# Designing a nanobody against the protease Prp

A surface that mixes water-loving and water-avoiding groups sets a binder two tasks at once. It must cover the nonpolar side chains, and it must give each polar group it buries a partner as good as the water displaced. The site considered here, on the ribosomal processing cysteine protease Prp from Eubacteriales, was such a surface, with a helix, strands and loops presenting amides, carboxylates and aliphatic side chains.

The target, possibly one domain of the protein: MTKVVFRRDAEGMVSSVDILGHAGYADEGEDIVCAAITSAVQLAHIMLNDMMGLVFDTVVEQEGAHIAMDFSDDVREAAQNVLEALQMHYREMQENYPEFIQVTEV

The starting nanobody (VHH): QVQLVESGGGLVQPGGSLRLSCAASGFTLSNAYNYWVRQAPGKGPEWLSHMSKDGSTAKYTDSVKGRFTISRDNAKNTLYLQMNSLKPDDTAVYYCVALDIGEGWKQYWGQGTQVTVSS

Structure prediction before any mutation:
């Protein structure tokens, strides 16, 4: 089970994304969903970091078991289109694979 | 084994300059995103600057834009941060960070170098 947590600020903008999963173990079908989750955040990072040139916090712990992105006030508004698309994509994945991905908002 | 080693920190007066170096071994800096991150006592880390893999773009947070310059020497496999017009608020431990997102999201941190700006 991979958990994806979106945090929003008081104005409703996405301020952080945390992806928490189990590295090195998968049940049947979990490997495919874990790879899809990781591929989506990789694309989002390329869009935010390389194409848009935003400077934001990225932390990776436990060999990819936890990926965290944090967007300070100066870049947060510019990041919203990509972050909202990522959330929409993960919510669609949760609808199709509820046993493998859980999307929450806090 | 991957190693990032920062150097060039020290004590400097306000308005002064320092140049930080980060020597990488065990991997090639141009295969990853390269960052400078600082952490002041009692504060969270602040991601200051990054450089693209091919070195063609460099970006900065507003707090350091115009004062700090990131650069890389691929022949020496070394990342640099030129810091000018230093302020007391720049006092922190400065870290070199490499992020490789192509092969399972691997992040490497150096041990840090202390920069102290005081009169």

All structures and outcomes below were computed, and remain predictions that no experiment has verified. Residues are numbered sequentially along each chain, not by an antibody scheme. Every replacement was made in the binder, and each design was built from and compared with the best so far, called the reference. The first reference was the starting nanobody, which could not be placed reliably on the target.

## Design 1: Y35F

Y35F removed the hydroxyl from a CDR1 tyrosine with no assignable contacts. The calculation disfavored the replacement. The position of the binder remained uncertain, so no particular interaction could explain the result, and Y35 was kept.

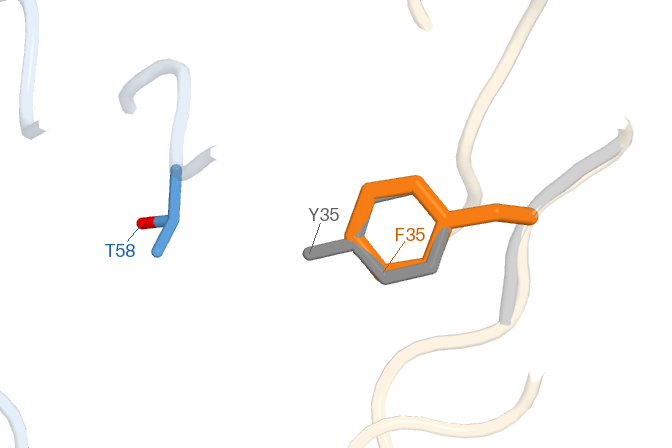
Y35F near target T58, with the old binder laid onto the new pose, the old side chain in gray, the new one in orange and the target residue in blue. The close-ups each come from a single predicted structure, whose polar contacts are dashed; the text goes by what most predictions agree on, which may be fewer bonds.

## Design 2: H50N, K59Y, Q107F

H50N and K59Y in CDR2 were combined with Q107F in CDR3. None of the original residues had known partners. Predicted affinity was lower. With neither nanobody dependably positioned, the cause was unclear, and the starting sequence remained the reference.

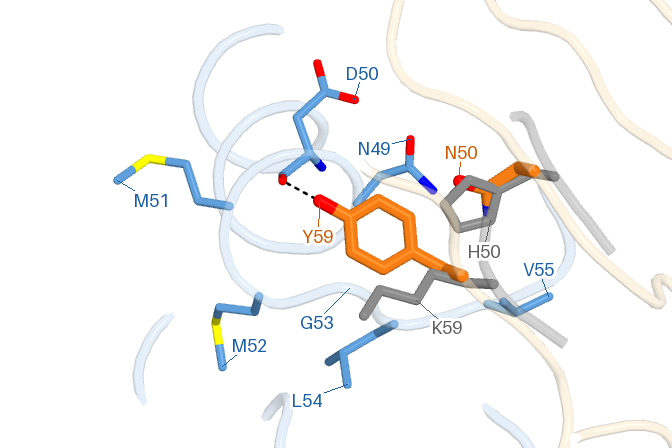
H50N and K59Y beside the target segment from N49 to V55.

## Design 3: I101R

I101R exchanged a branched hydrocarbon in CDR3, as yet without defined contacts, for a long, positively charged side chain. This was predicted to stabilize the complex.

A definite binding arrangement now emerged. R101 lay against Q42, H45 and I46 of the target helix, hydrogen-bonded to H45 and formed a salt bridge with D50. Arginine probably suited this patch because its aliphatic stem could cover the helix while its guanidinium group reached the carboxylate. This design became the reference.

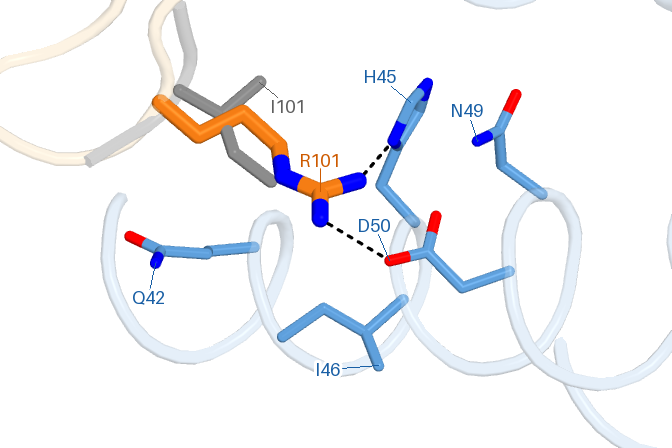
I101R with target Q42, H45, I46, N49 and D50.

## Design 4: R101K

R101K kept the positive charge at the position that contacted target Q42, H45, I46 and D50. The replacement was predicted to destabilize the complex.

Lysine preserved the salt bridge and the hydrogen bond to H45, and added a backbone hydrogen bond with Q42, but no longer rested on I46. Charge alone therefore seemed insufficient, and the broader, flat end of arginine may have fitted the helix better. R101 stayed.

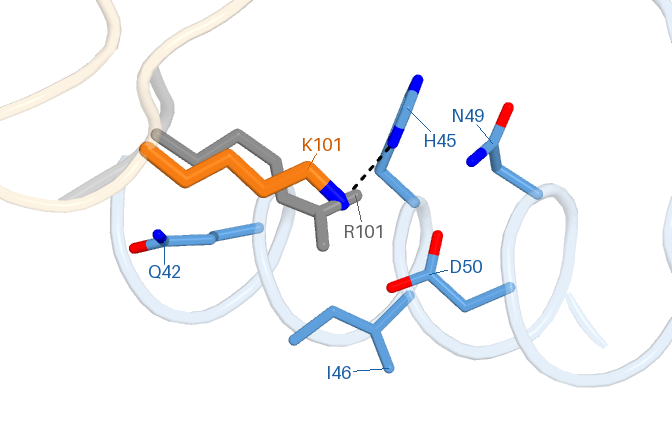
R101K with target Q42, H45, I46, N49 and D50.

## Design 5: Y33H

Y33H put a smaller ring in CDR1, where tyrosine had pressed against target D50 and hydrogen-bonded to it. Predicted affinity was much higher.

Histidine kept the hydrogen bond without the close packing, and binder T61 gained a hydrogen bond to target D74 elsewhere. Less bulk beside D50 may have let the whole nanobody settle more comfortably. The design, carrying H33 and R101, became the reference.

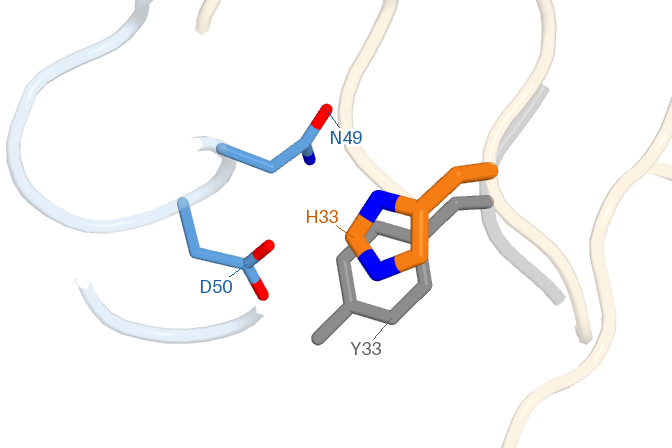
Y33H beside target N49 and D50.

## Design 6: N31D, H33S, R101I

N31D changed a CDR1 residue without a lasting target contact, while H33S and R101I replaced side chains that bonded to target D50. The combination was predicted to be severely damaging. The binder lost its defined placement, plausibly because D50 had lost these partners, although the individual effects could not be separated. The reference was retained.

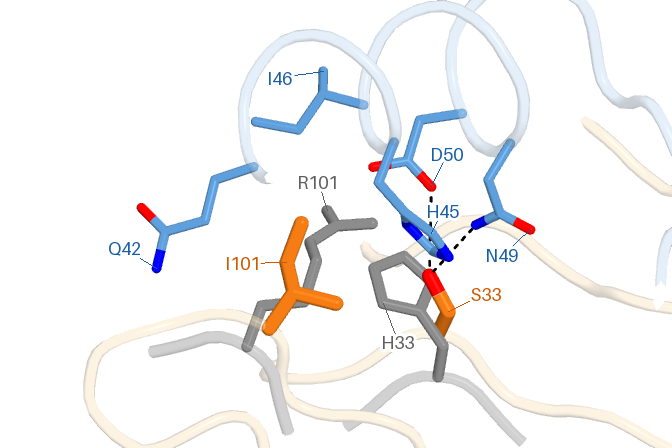
R101I and H33S with target Q42, H45, I46, N49 and D50.

## Design 7: R101Q, W105H, Q107W

This design altered CDR3 through R101Q, W105H and Q107W. Besides the helix contacts of R101, the reference had W105 nestled among target V41, Q42, H45, V60 and I67. Binder Q107 lay on target V59 and V60 and hydrogen-bonded to the backbone of T58 and V60.

The calculation strongly disfavored the set, and no reliable complex emerged. Loss of charge, a smaller ring at the hydrophobic patch and loss of an amide suited to the strand backbone could each have contributed. None was carried forward.

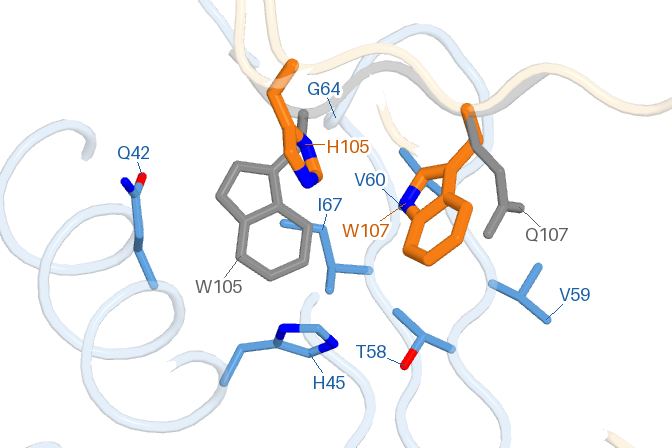
W105H and Q107W, laid onto the earlier design's pose, near target Q42, H45, T58, V59, V60 and I67.

## Design 8: T57S

T57S removed a methyl group from a CDR2 residue that made no persistent contact with the target. The replacement was predicted to be tolerated, with essentially no change. Serine also stayed clear of the target, which probably explained the indifference. Binder H50 gained a hydrogen bond to the backbone of target N49 without evident benefit, and the reference kept T57.

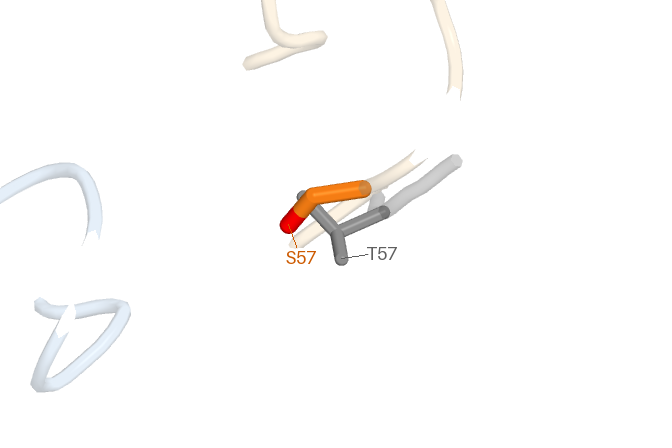
T57S, with no target residue close enough to be drawn.

## Design 9: R101L

R101L substituted a purely nonpolar side chain for the arginine that lay along the target helix and paired with D50. Predicted affinity fell sharply, and the binding arrangement became uncertain. Leucine could in principle have covered I46, but it could supply neither the salt bridge nor a side-chain hydrogen bond to H45. These likely mattered, and arginine was retained.

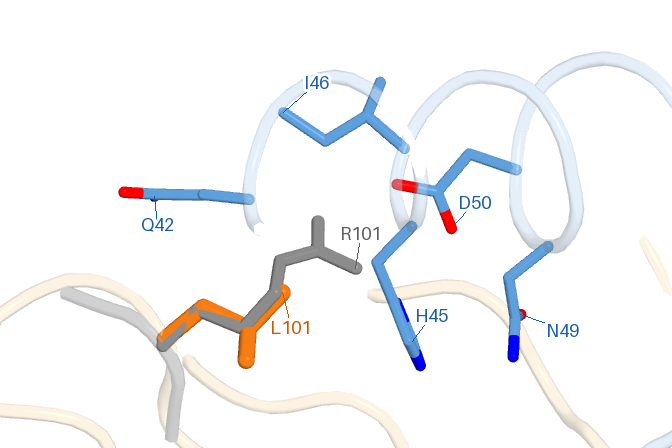
R101L with target Q42, H45, I46, N49 and D50.

## Design 10: Y35R

In the reference, binder Y35 hydrogen-bonded to target N49. Y35R exchanged its phenol for a flexible cation. This was predicted to destabilize the complex greatly, and the nanobody could no longer be located with confidence. Arginine can donate hydrogen bonds, but its shape and charge were apparently a poor substitute beside this neutral amide. Y35 stayed.

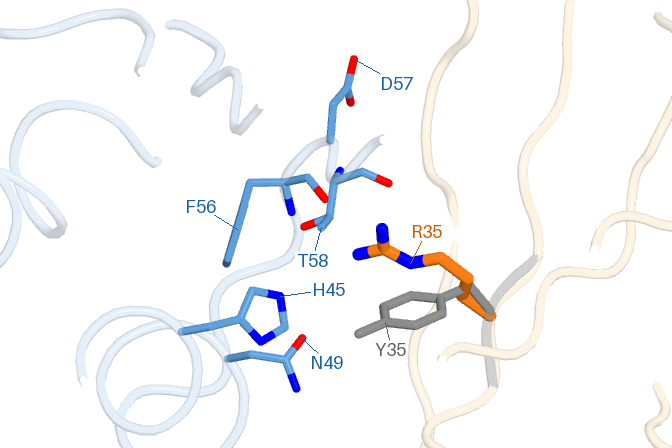
Y35R, laid onto the earlier design's pose, near target H45, N49, F56, D57 and T58.

## Design 11: Y35K

Y35K offered target N49 an amino group in place of the tyrosine hydroxyl. The calculation weighed heavily against it and gave no settled arrangement. Like arginine, lysine lacked a rigid ring to position its polar end, and its charge may have been costly to bury. The reference was unchanged.

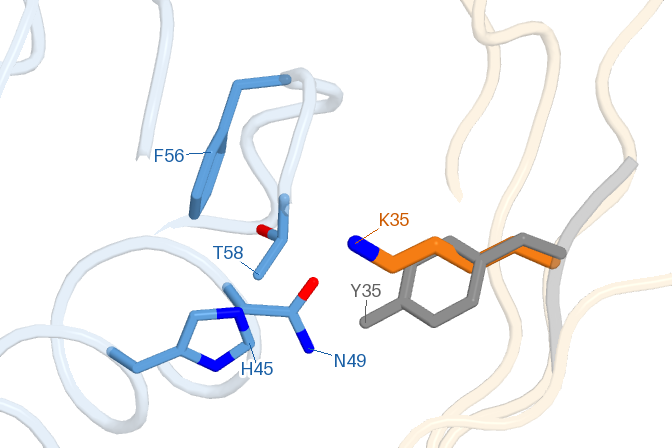
Y35K near target H45, N49, F56 and T58.

## Design 12: Y35F

Y35F, now made in the reference carrying H33 and R101, kept the ring but removed the hydroxyl that bonded to target N49. Predicted affinity was far lower, and the orientation of the binder was unresolved. Because only an oxygen atom had been removed, the hydrogen bond was the likeliest explanation. Together with the charged variants, this suggested a need for a neutral, precisely held polar group. Tyrosine was kept.

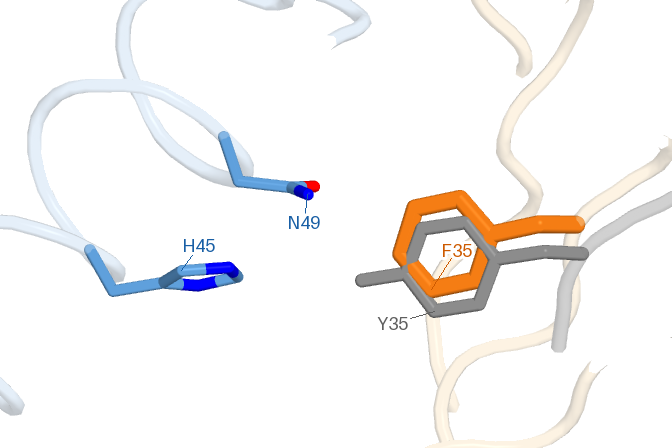
Y35F near target H45 and N49.

## Design 13: N31D, S52K, R101L

N31D and S52K introduced charges at CDR1 and CDR2 positions without regular target contacts, and R101L replaced the salt-bridge partner of target D50. Together they were predicted to be highly damaging, leaving no trustworthy placement. R101L had behaved this way alone, so the result showed only that the added charges did not compensate. All were discarded.

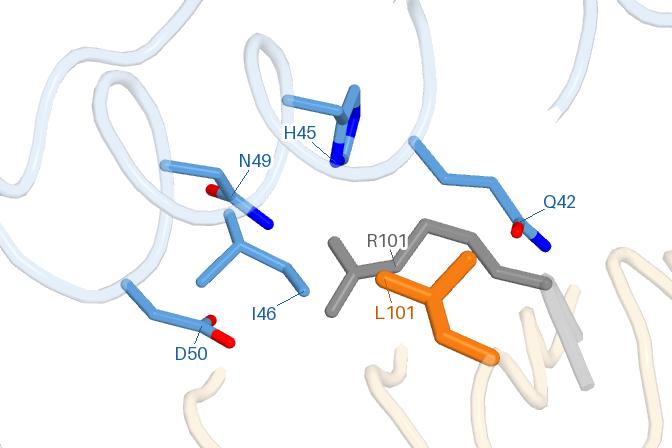
R101L with target Q42, H45, I46, N49 and D50.

## Design 14: H33Y, R101I, K106Y

H33Y and R101I restored the starting residues at the positions that bonded to target D50, while K106Y changed a CDR3 residue with no stable contact. The design was strongly disfavored by the calculation. It amounted to the starting nanobody plus K106Y and was likewise poorly positioned, suggesting that Y106 could not replace the earlier gains. The reference stood.

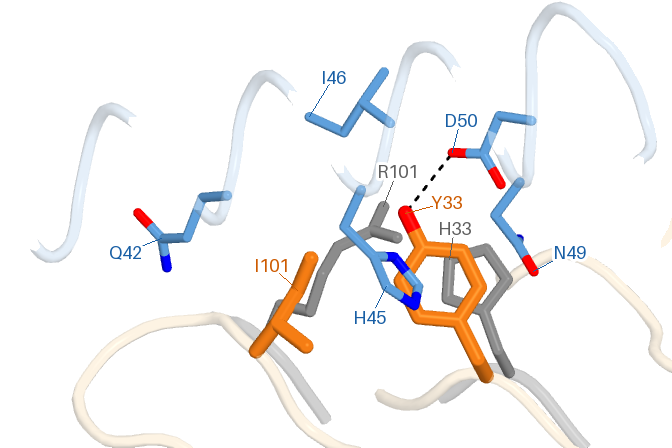
R101I and H33Y with target Q42, H45, I46, N49 and D50.

## Design 15: Y35S, R101S, W105A

Y35S, R101S and W105A shortened the side chains that met target N49, the helix up to D50, and the patch around V41, V60 and I67, respectively. A large destabilization of the complex was predicted. No definite interface remained, presumably because the small residues could not reach these partners, though their separate shares were unknown. The set was not adopted.

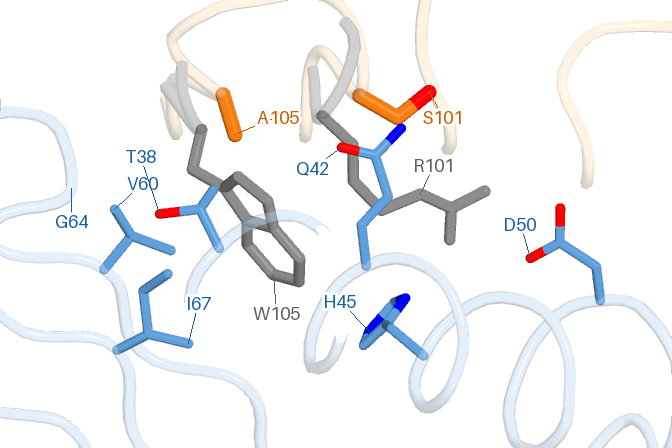
W105A and R101S, laid onto the earlier design's pose, near target T38, Q42, H45, D50, V60 and I67.

## Design 16: H33S, D100E, R101I

H33S and R101I again replaced partners of target D50, this time with D100E, which lengthened a CDR3 acid that made no sustained contact. Predicted affinity dropped steeply.

Here the model still placed the binder. S33 hydrogen-bonded to target N49, and I101 rested on Q42 and I46 and made a backbone hydrogen bond with Q42. E100 found no partner, and binder Q107 no longer lay against target V59. The new contacts apparently could not offset the lost bonds to D50 and H45, so the reference was kept.

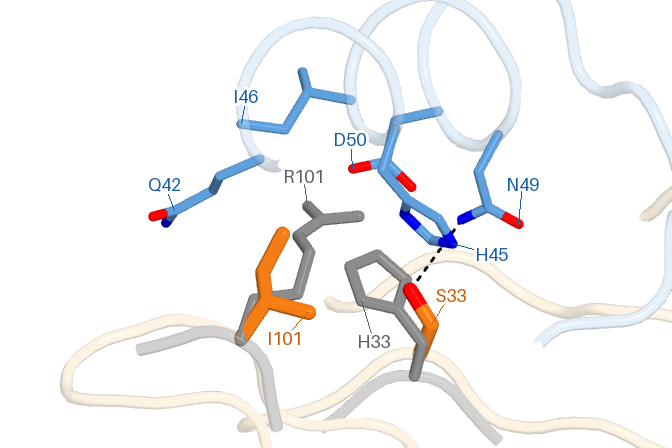
R101I and H33S with target Q42, H45, I46, N49 and D50.

## Design 17: R101I

R101I alone exchanged the arginine contacting target Q42, H45, I46 and D50 for the original isoleucine, leaving H33 in place. It was predicted to be very damaging, and the binding mode became indeterminate. H33 thus seemed unable to hold the interface without a long cation at 101. This loss could also have accounted for the other designs containing R101I. Arginine stayed.

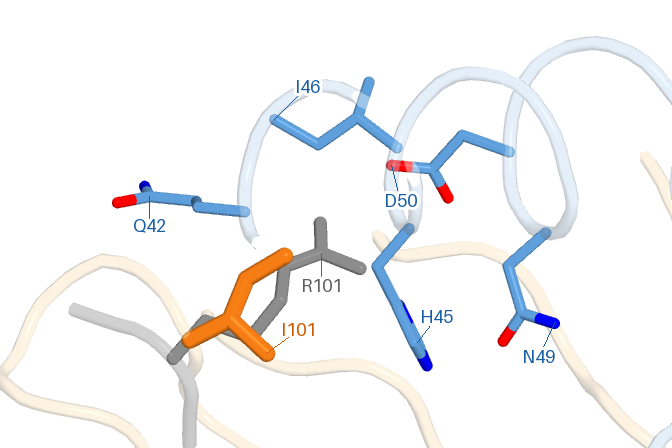
R101I with target Q42, H45, I46, N49 and D50.

## Design 18: N31D, H33T, G102S

N31D in CDR1 and G102S in CDR3 changed residues with no consistent target contact, while H33T replaced the histidine that hydrogen-bonded to target D50. The combination was predicted to be advantageous.

T33 only grazed target N49, and neither D31 nor S102 engaged the target, so the contacts did not explain the gain. Altered loop conformations were one possibility, but no single replacement could be credited. The bond from position 33 to D50 appeared dispensable in this setting, where R101 still paired with that acid. This design became the reference.

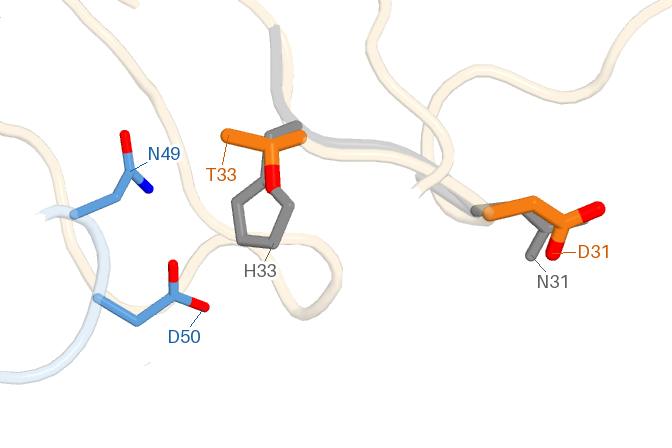
H33T and N31D near target N49 and D50.

## The resulting nanobody

Design 18 was the best overall. It differed from the start by N31D, Y33T, I101R and G102S, and had a much higher predicted affinity and a confidently modelled interface.

Its sequence: QVQLVESGGGLVQPGGSLRLSCAASGFTLSDATNYWVRQAPGKGPEWLSHMSKDGSTAKYTDSVKGRFTISRDNAKNTLYLQMNSLKPDDTAVYYCVALDRSEGWKQYWGQGTQVTVSS

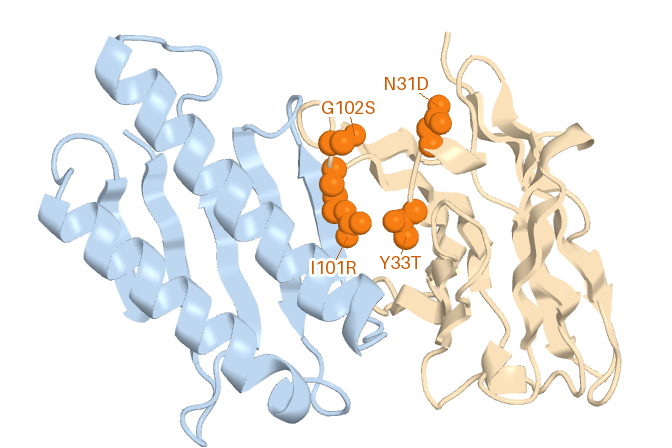
The final complex, with the target in pale blue, the binder in pale orange and the side chains that differ from the start as orange spheres.

## What the predictions favored at this site

The clearest preferences lay along the target helix. At binder position 101, the predictions favored arginine, which covered Q42, H45 and I46 while pairing with D50. Lysine was inferior, and leucine or isoleucine far more so. At position 35 they favored tyrosine, with its hydroxyl bonded to target N49, over phenylalanine or a cation. At position 33, histidine was preferred to the bulkier tyrosine, and threonine served within a combination.

In the final model, binder W105 supplied a large aromatic surface for target V41, V60 and I67, and Q107 supplied an amide for the backbone of T58 and V60. Both were replaced only in combinations, so their individual importance was less certain. Binder W47, H50, K59, T61 and L99 extended the interface over the target from N49 to T58, with H50 hydrogen-bonding to N49 and the L54 backbone. Binder D62 lay near target D74, a possible repulsion that was never tested.

Overall, the predictions favored keeping arginine at 101 and tyrosine at 35, with a modestly sized polar residue at 33 and the tryptophan and glutamine of CDR3 intact. They argued against nonpolar residues at 101, positive charge or loss of the hydroxyl at 35, and a return to tyrosine at 33.